Scientist: The target is a kinase binding protein, and the site is a mostly helical surface with both hydrophobic and charged side chains. The binder is a 67-residue minibinder.

Target sequence: MLLVFESQTHEAEKLIELLKKNGADAIFDESKTYGSNHISMALYQTVQAFKNKSNFADDFSLEYLIRLSGEKQISKALTFGVKNGSKRIGIIVDEEKKSNIINILGQPVAPGRYDKDFIIEYFEIVDIDNQIETEKKIFEKIALLNTKI

Starting binder: ESLEEFKKRKSKYFGKIIKELLEEAKELKESGEGSLEEAKKKLEAIKVIKEFKEAMMAGQVIIYEAQ

How do they meet?

Colleague: Binder helix 1 lies against target Ile132, Lys136 and Phe139, while helix 2 and the following loop extend the interface to target Ser40 and Tyr44. All structures and outcomes here come from computation, with nothing measured experimentally.

Scientist: What comes of phenylalanine 14 to arginine with glutamate 24 to tryptophan, in helix 1?

Colleague: That mutant ranks far worse than the start. Originally, Phe14 touches target Asn37 and Phe139, and Glu24 pairs with target Lys136. No reliable binding arrangement emerges, so either loss could be responsible.

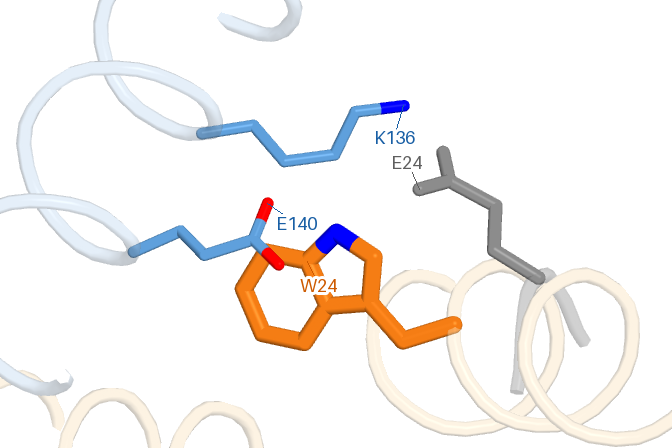
Glutamate 24 to tryptophan, overlaid on the earlier pose near target Lys136 and Glu140, with the old side chain gray, the new orange and target residues blue. In every panel, a dashed line is a polar contact in that particular model; a bond that most other predictions lack is treated as absent in the text.

Scientist: And isoleucine 17 to phenylalanine, valine 48 to histidine, phenylalanine 52 to arginine and alanine 66 to phenylalanine?

Colleague: Predicted binding is greatly reduced, and the binder's placement is uncertain. Phe52, in helix 2, normally rests against target Ser40, Met41 and Tyr44. A charge may suit that patch poorly, though the other substitutions could contribute.

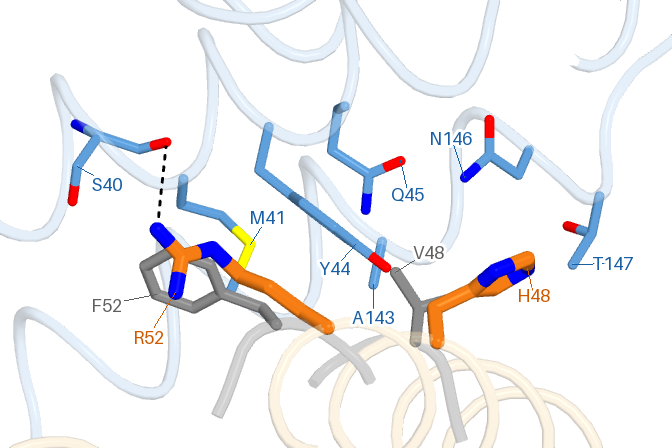
Phenylalanine 52 to arginine and valine 48 to histidine, near target Ser40, Met41, Tyr44 and Ala143.

Scientist: What about isoleucine 17 to methionine and lysine 41 to histidine, one in each helix?

Colleague: Predicted binding is improved, making this the current lead. Met17 keeps isoleucine's contacts with target Lys136 and Phe139 and adds Ile132 and Glu135. His41 settles against target Leu144, which lysine only grazed. Either could help through closer packing.

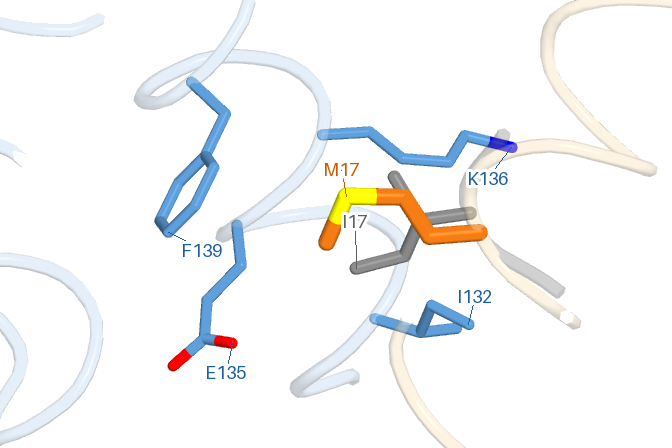
Isoleucine 17 to methionine, among target Ile132, Glu135, Lys136 and Phe139.

Scientist: How do lysine 42 to tyrosine and phenylalanine 52 to isoleucine fare in helix 2?

Colleague: The mutant scores far below the current lead, with no dependable pose. It gives up Lys42's salt bridge to target Glu140 and the ring lying against target Met41, Tyr44 and Phe139. Both plausibly matter.

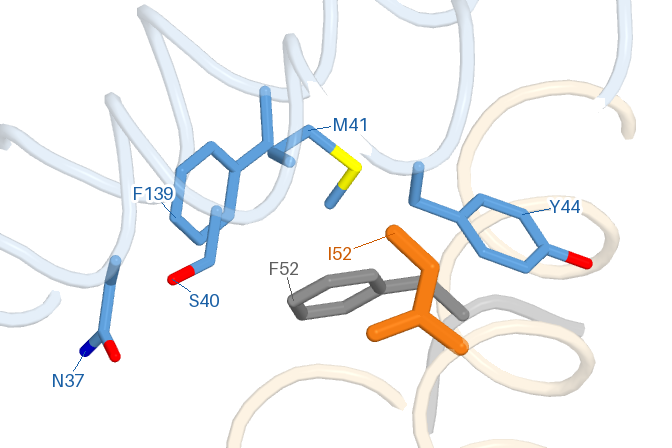
Phenylalanine 52 to isoleucine, near target Ser40, Met41, Tyr44 and Phe139.

Scientist: And phenylalanine 14 to isoleucine with methionine 17 to tryptophan?

Colleague: This is expected to be a much weaker binder. Trp17 retains methionine's partners and hydrogen-bonds to the backbone of target Ile132, but Ile14 loses hold of target Asn37 and Phe139. The missing ring at 14 or the extra bulk at 17 may be responsible.

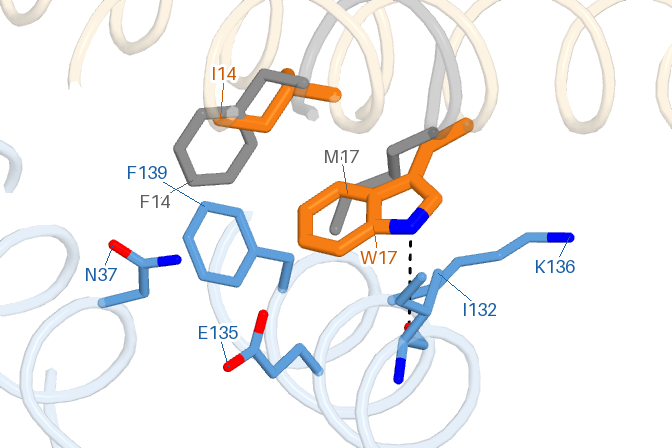
Methionine 17 to tryptophan and phenylalanine 14 to isoleucine, near target Asn37, Ile132 and Phe139.

Scientist: What about glutamate 20 to leucine, plus valine 61 to alanine, glutamate 65 to aspartate and alanine 66 to aspartate in the loop?

Colleague: The mutant ranks better and becomes the current lead. Leu20 packs against target Ile132, giving up a salt bridge to Lys136 but escaping the like charge of Glu133. Asp66 hydrogen-bonds with target Ser36 as Asp65 largely releases it, and Ala61 still touches target Tyr44. The new hydrogen bonds may secure the loop, although no substitution is isolated.

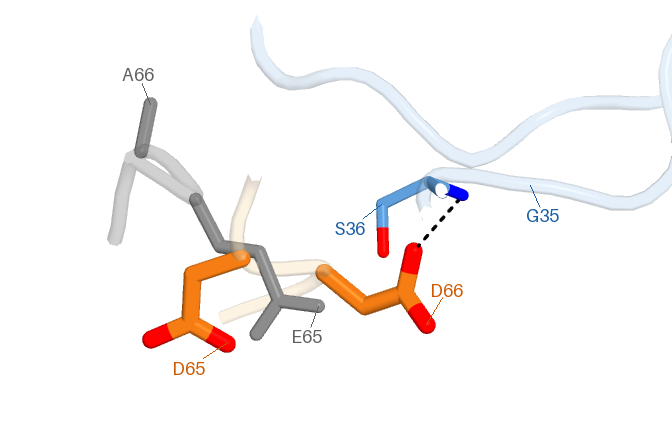
Alanine 66 to aspartate and glutamate 65 to aspartate beside target Gly35 and Ser36, with the old binder overlaid on the new pose.

Scientist: And lysine 16 to arginine with lysine 53 to arginine?

Colleague: Predicted binding is essentially unchanged, so the current lead stays. Arg16 only brushes target Ile132, where lysine packed, and position 53 has no lasting contact either way. Both keep their charge, which may explain the tolerance.

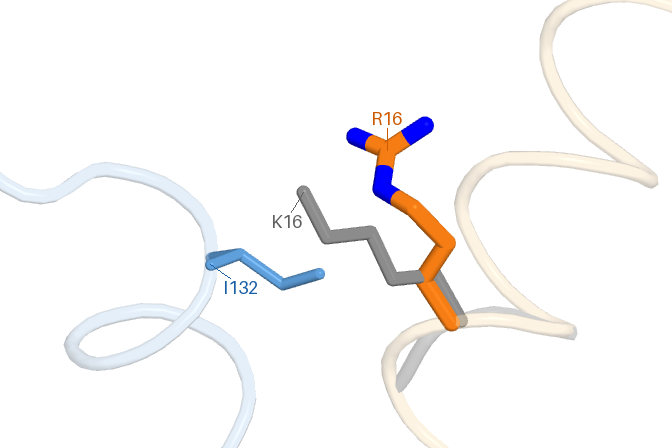
Lysine 16 to arginine, beside target Ile132.

Scientist: What of glycine 15 to asparagine, leucine 20 to glutamate, glutamate 44 to leucine and valine 48 to alanine?

Colleague: It ranks about level and is not kept. Glu20 regains both the attraction to target Lys136 and the repulsion from Glu133. Leu44 still meets target Thr147, Ala48 loosens from target Met41 and Ala143, and Asn15 stays off the interface. These positions seem tolerant, unless their effects cancel.

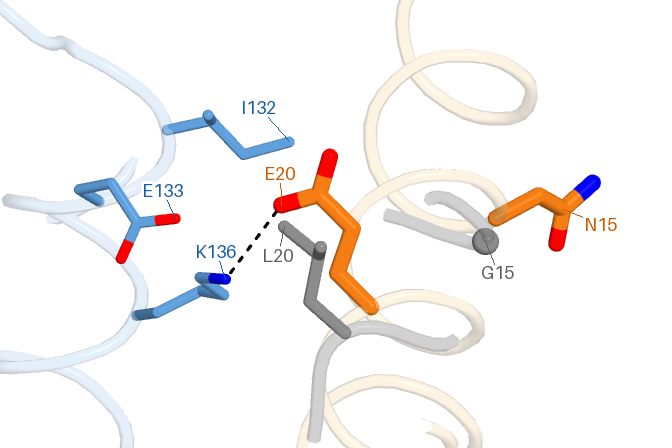
Leucine 20 to glutamate and glycine 15 to asparagine, with target Ile132, Glu133 and Lys136.

Scientist: And tyrosine 13 to tryptophan, phenylalanine 14 to asparagine, leucine 21 to isoleucine and alanine 55 to lysine?

Colleague: The combination is computed to be strongly unfavorable, leaving no trustworthy pose. It removes Tyr13's hydroxyl near target Glu135 and Phe14's ring against target Phe139, and puts a charge where Ala55 meets target Tyr44. Any of these could hurt.

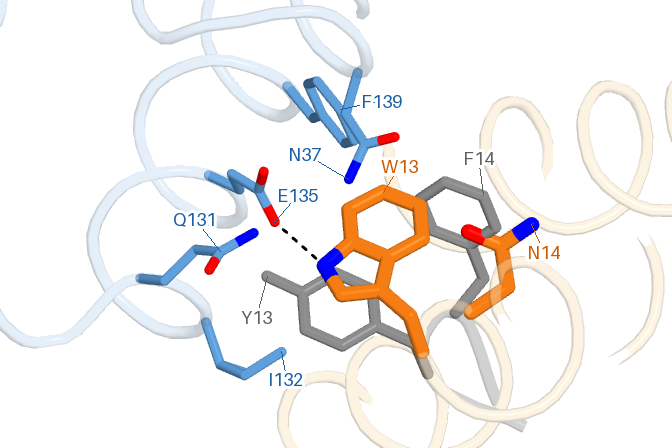
Tyrosine 13 to tryptophan and phenylalanine 14 to asparagine, near target Asn37, Glu135 and Phe139.

Scientist: How about methionine 17 to aspartate, leucine 20 to lysine, glutamate 24 to tryptophan and tyrosine 64 to asparagine?

Colleague: It ranks far worse and cannot be placed reliably. In the current lead, the loop's Tyr64 nestles among target Met1, Leu2, Ile39, Leu43 and Ile92. Small polar residues there and at 17 probably sacrifice hydrophobic packing.

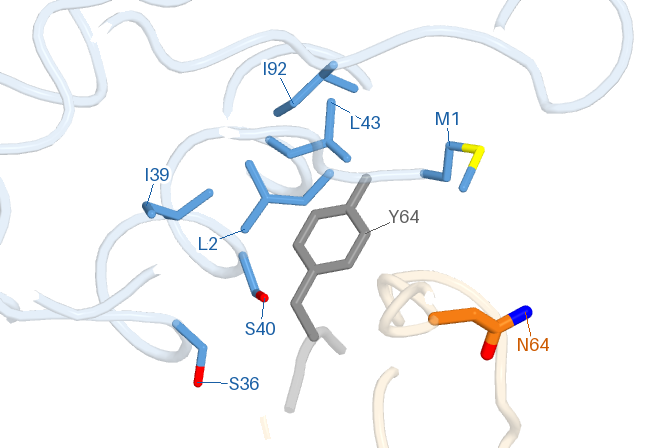
Tyrosine 64 to asparagine, overlaid on the earlier pose near target Met1, Leu2, Ile39, Leu43 and Ile92.

Scientist: And methionine 17 to isoleucine with tyrosine 64 to glutamate?

Colleague: Predicted binding is reduced. Ile17 touches the same residues as methionine, whereas Glu64 leaves the hydrophobic pocket and merely skims target Ser36. That points toward the lost tyrosine, without clearing isoleucine.

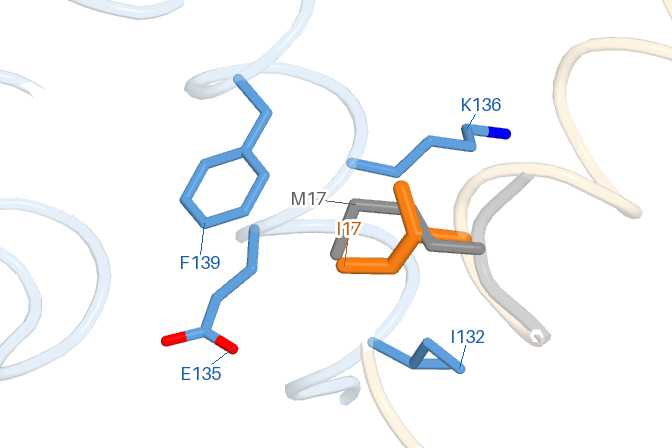
Methionine 17 to isoleucine, among target Ile132, Glu135, Lys136 and Phe139.

Scientist: What happens with tyrosine 13 to leucine, leucine 20 to glycine, leucine 21 to histidine and alanine 61 to leucine?

Colleague: The mutant scores below the current lead. Leu13 lacks the hydrogen bond to target Glu135, and Gly20 loses target Ile132 and may destabilize helix 1. New hydrogen bonds, from His21 to target Lys136's backbone and from Leu61's backbone to target Ser40, apparently do not compensate.

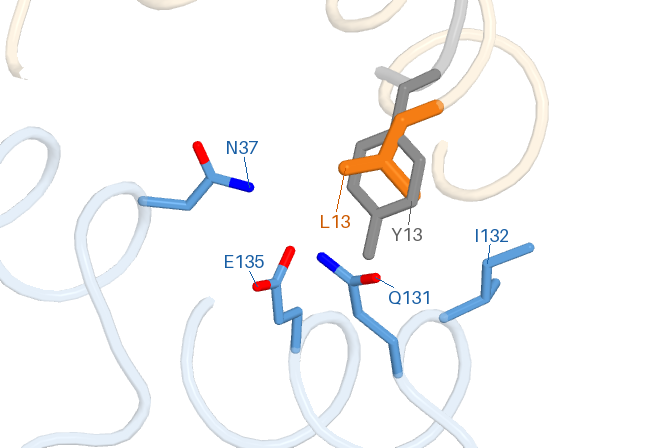
Tyrosine 13 to leucine, near target Asn37, Gln131, Ile132 and Glu135.

Scientist: And leucine 20 to valine, glutamate 24 to arginine, lysine 42 to arginine and isoleucine 49 to tyrosine?

Colleague: This is expected to be a far weaker binder. Arg24 replaces a salt bridge to target Lys136 with like charges, a plausible cost. Val20, Arg42 and Tyr49 keep their positions' partners, but binder Phe14 loses target Asn37 and Phe139, perhaps displaced by the tyrosine.

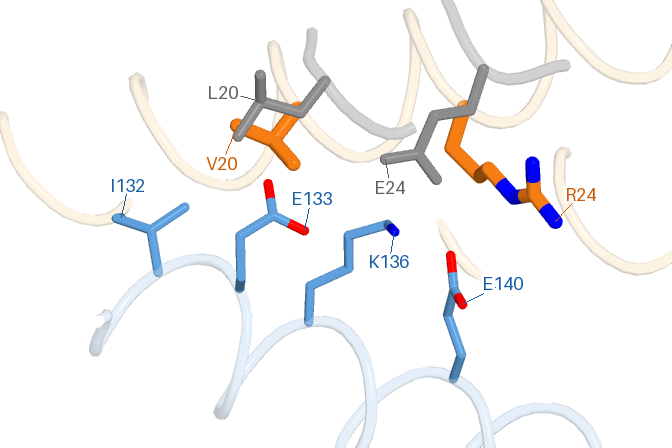
Glutamate 24 to arginine and leucine 20 to valine, near target Ile132, Glu133, Lys136 and Glu140.

Scientist: Within helix 2, what about glutamate 44 to serine, valine 48 to tyrosine, isoleucine 49 to phenylalanine and glutamate 51 to isoleucine?

Colleague: Predicted binding is sharply reduced. Tyr48, Phe49 and Ile51 reach target Asn146, Met41 and Tyr44, respectively. However, Ser44 hardly reaches target Thr147, and binder Tyr64 loses target Met1 and Leu2. The added bulk may disturb how the loop sits.

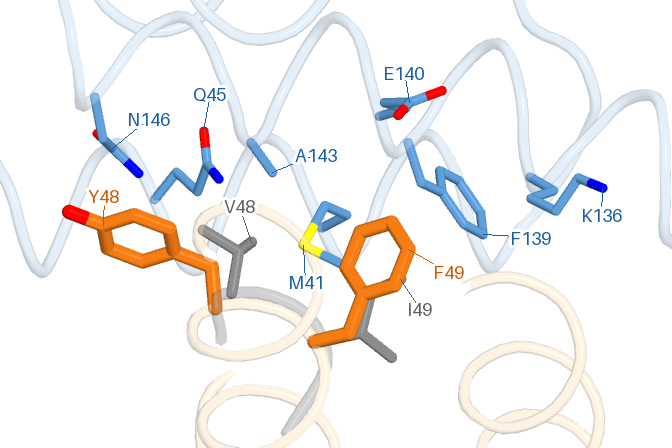
Valine 48 to tyrosine and isoleucine 49 to phenylalanine, near target Met41, Phe139, Ala143 and Asn146.

Scientist: And methionine 17 to aspartate with glutamate 44 to phenylalanine?

Colleague: That pair is computed to be highly unfavorable. The binder shifts, Asp17 retains only target Lys136, and Tyr13 loses its hydrogen bond to target Glu135. Phe44 lies against target Asn146 and Thr147. A short acid probably cannot replace methionine's nonpolar packing.

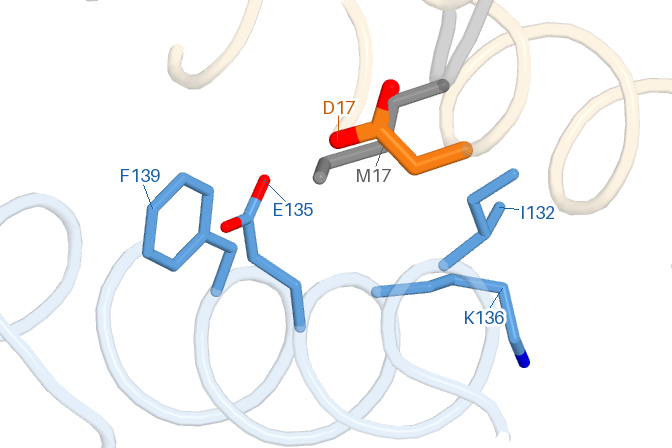
Methionine 17 to aspartate, with target Ile132, Glu135, Lys136 and Phe139.

Scientist: What about methionine 17 to glutamate with alanine 61 to methionine?

Colleague: It ranks worse. Glu17 still reaches target Phe139, but loses Ile132 and brings negative charge beside Glu135. That likely outweighs any benefit from Met61 spreading across target Leu43, Tyr44 and Val47.

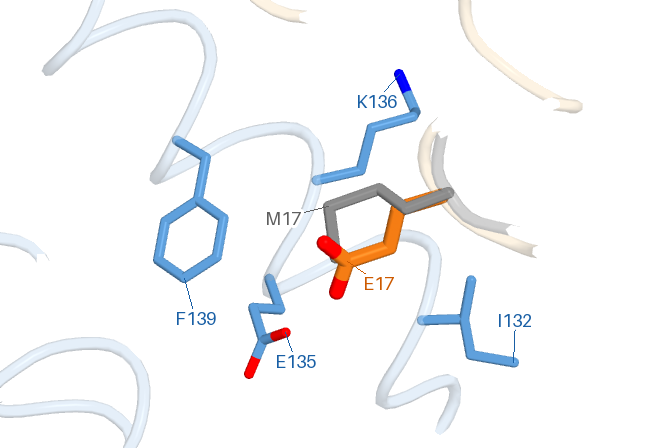
Methionine 17 to glutamate, with target Ile132, Glu135, Lys136 and Phe139.

Scientist: And methionine 17 to lysine with isoleucine 49 to threonine?

Colleague: The mutant scores far below the current lead. Lys17 gains a salt bridge to target Glu135, and Thr49 still touches target Phe139, although Lys17 and Leu20 both miss target Ile132. Contacts alone hardly explain so large a drop; burying polar groups may be costly.

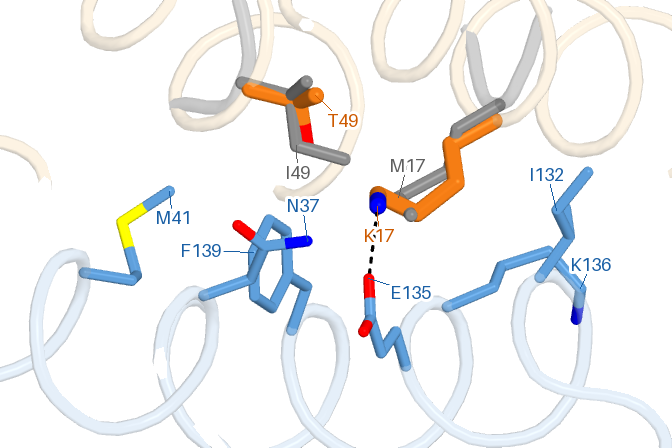
Methionine 17 to lysine and isoleucine 49 to threonine, near target Ile132, Glu135 and Phe139.

Scientist: How about alanine 45 to leucine, phenylalanine 52 to serine, isoleucine 62 to histidine and aspartate 66 to glycine?

Colleague: Predicted binding is greatly reduced, and no credible pose remains. Phe52's ring and Asp66's side-chain bonds to target Ser36 are gone. Leu45 might also crowd target Glu140, and His62 might suit target Leu43 less than isoleucine does. The causes cannot be separated.

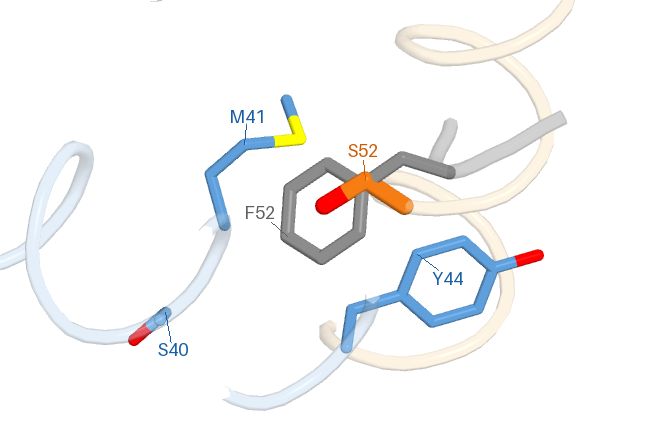
Phenylalanine 52 to serine, near target Ser40, Met41 and Tyr44.

Scientist: And leucine 21 to arginine with isoleucine 63 to tyrosine?

Colleague: It ranks far worse. Arg21 keeps leucine's packing against target Lys136 and Glu140 and adds a salt bridge to the latter. Tyr63 hydrogen-bonds to target Ser36 and Asn37, where isoleucine made little contact. Binder Tyr64 loses packing against target Ser40, but the contacts do not really explain the outcome.

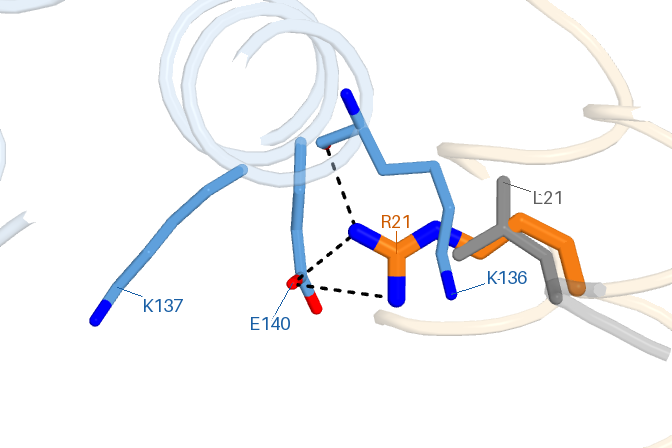
Leucine 21 to arginine, near target Lys136, Lys137 and Glu140.

Scientist: Which design is best overall?

Colleague: The current lead, which ranks far better than the start and has a confidently predicted interface. It carries isoleucine 17 to methionine, glutamate 20 to leucine, lysine 41 to histidine, valine 61 to alanine, glutamate 65 to aspartate and alanine 66 to aspartate.

Final binder: ESLEEFKKRKSKYFGKMIKLLLEEAKELKESGEGSLEEAKHKLEAIKVIKEFKEAMMAGQAIIYDDQ

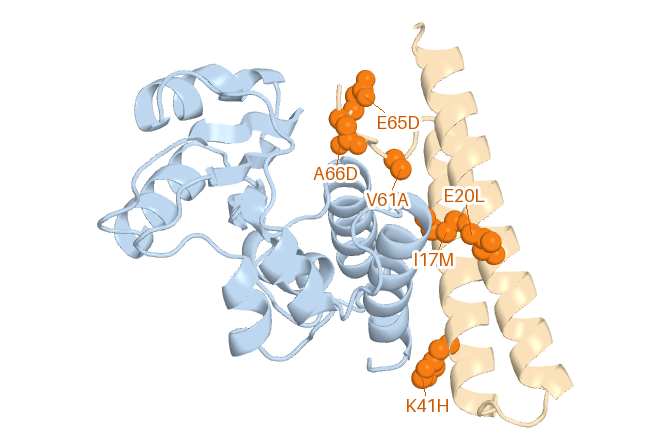
The final complex, with the target pale blue, the binder pale orange and side chains that differ from the start as orange spheres.

Scientist: So what does this target want from a binder?

Colleague: The substitutions come in groups, so individual preferences are inferences. The predictions favor nonpolar packing around target Phe139, from binder Phe14, a flexible Met17 and Ile49, with Tyr13 and Leu21 alongside. They also favor aromatic rings at binder 52, against target Met41 and Tyr44, and at 64, in the pocket by target Leu2 and Ile39.

Around that core, they favor binder Glu24 facing target Lys136, Lys42 facing target Glu140, and Asp66 hydrogen-bonding to target Ser36. Binder positions 15, 16, 20 and 53 appear more forgiving. The predictions argue against charge at 17, charge reversal at 24, removing the aromatic anchors, and large rings at 48 and 49. An added hydrogen bond or salt bridge is no guarantee of better predicted binding.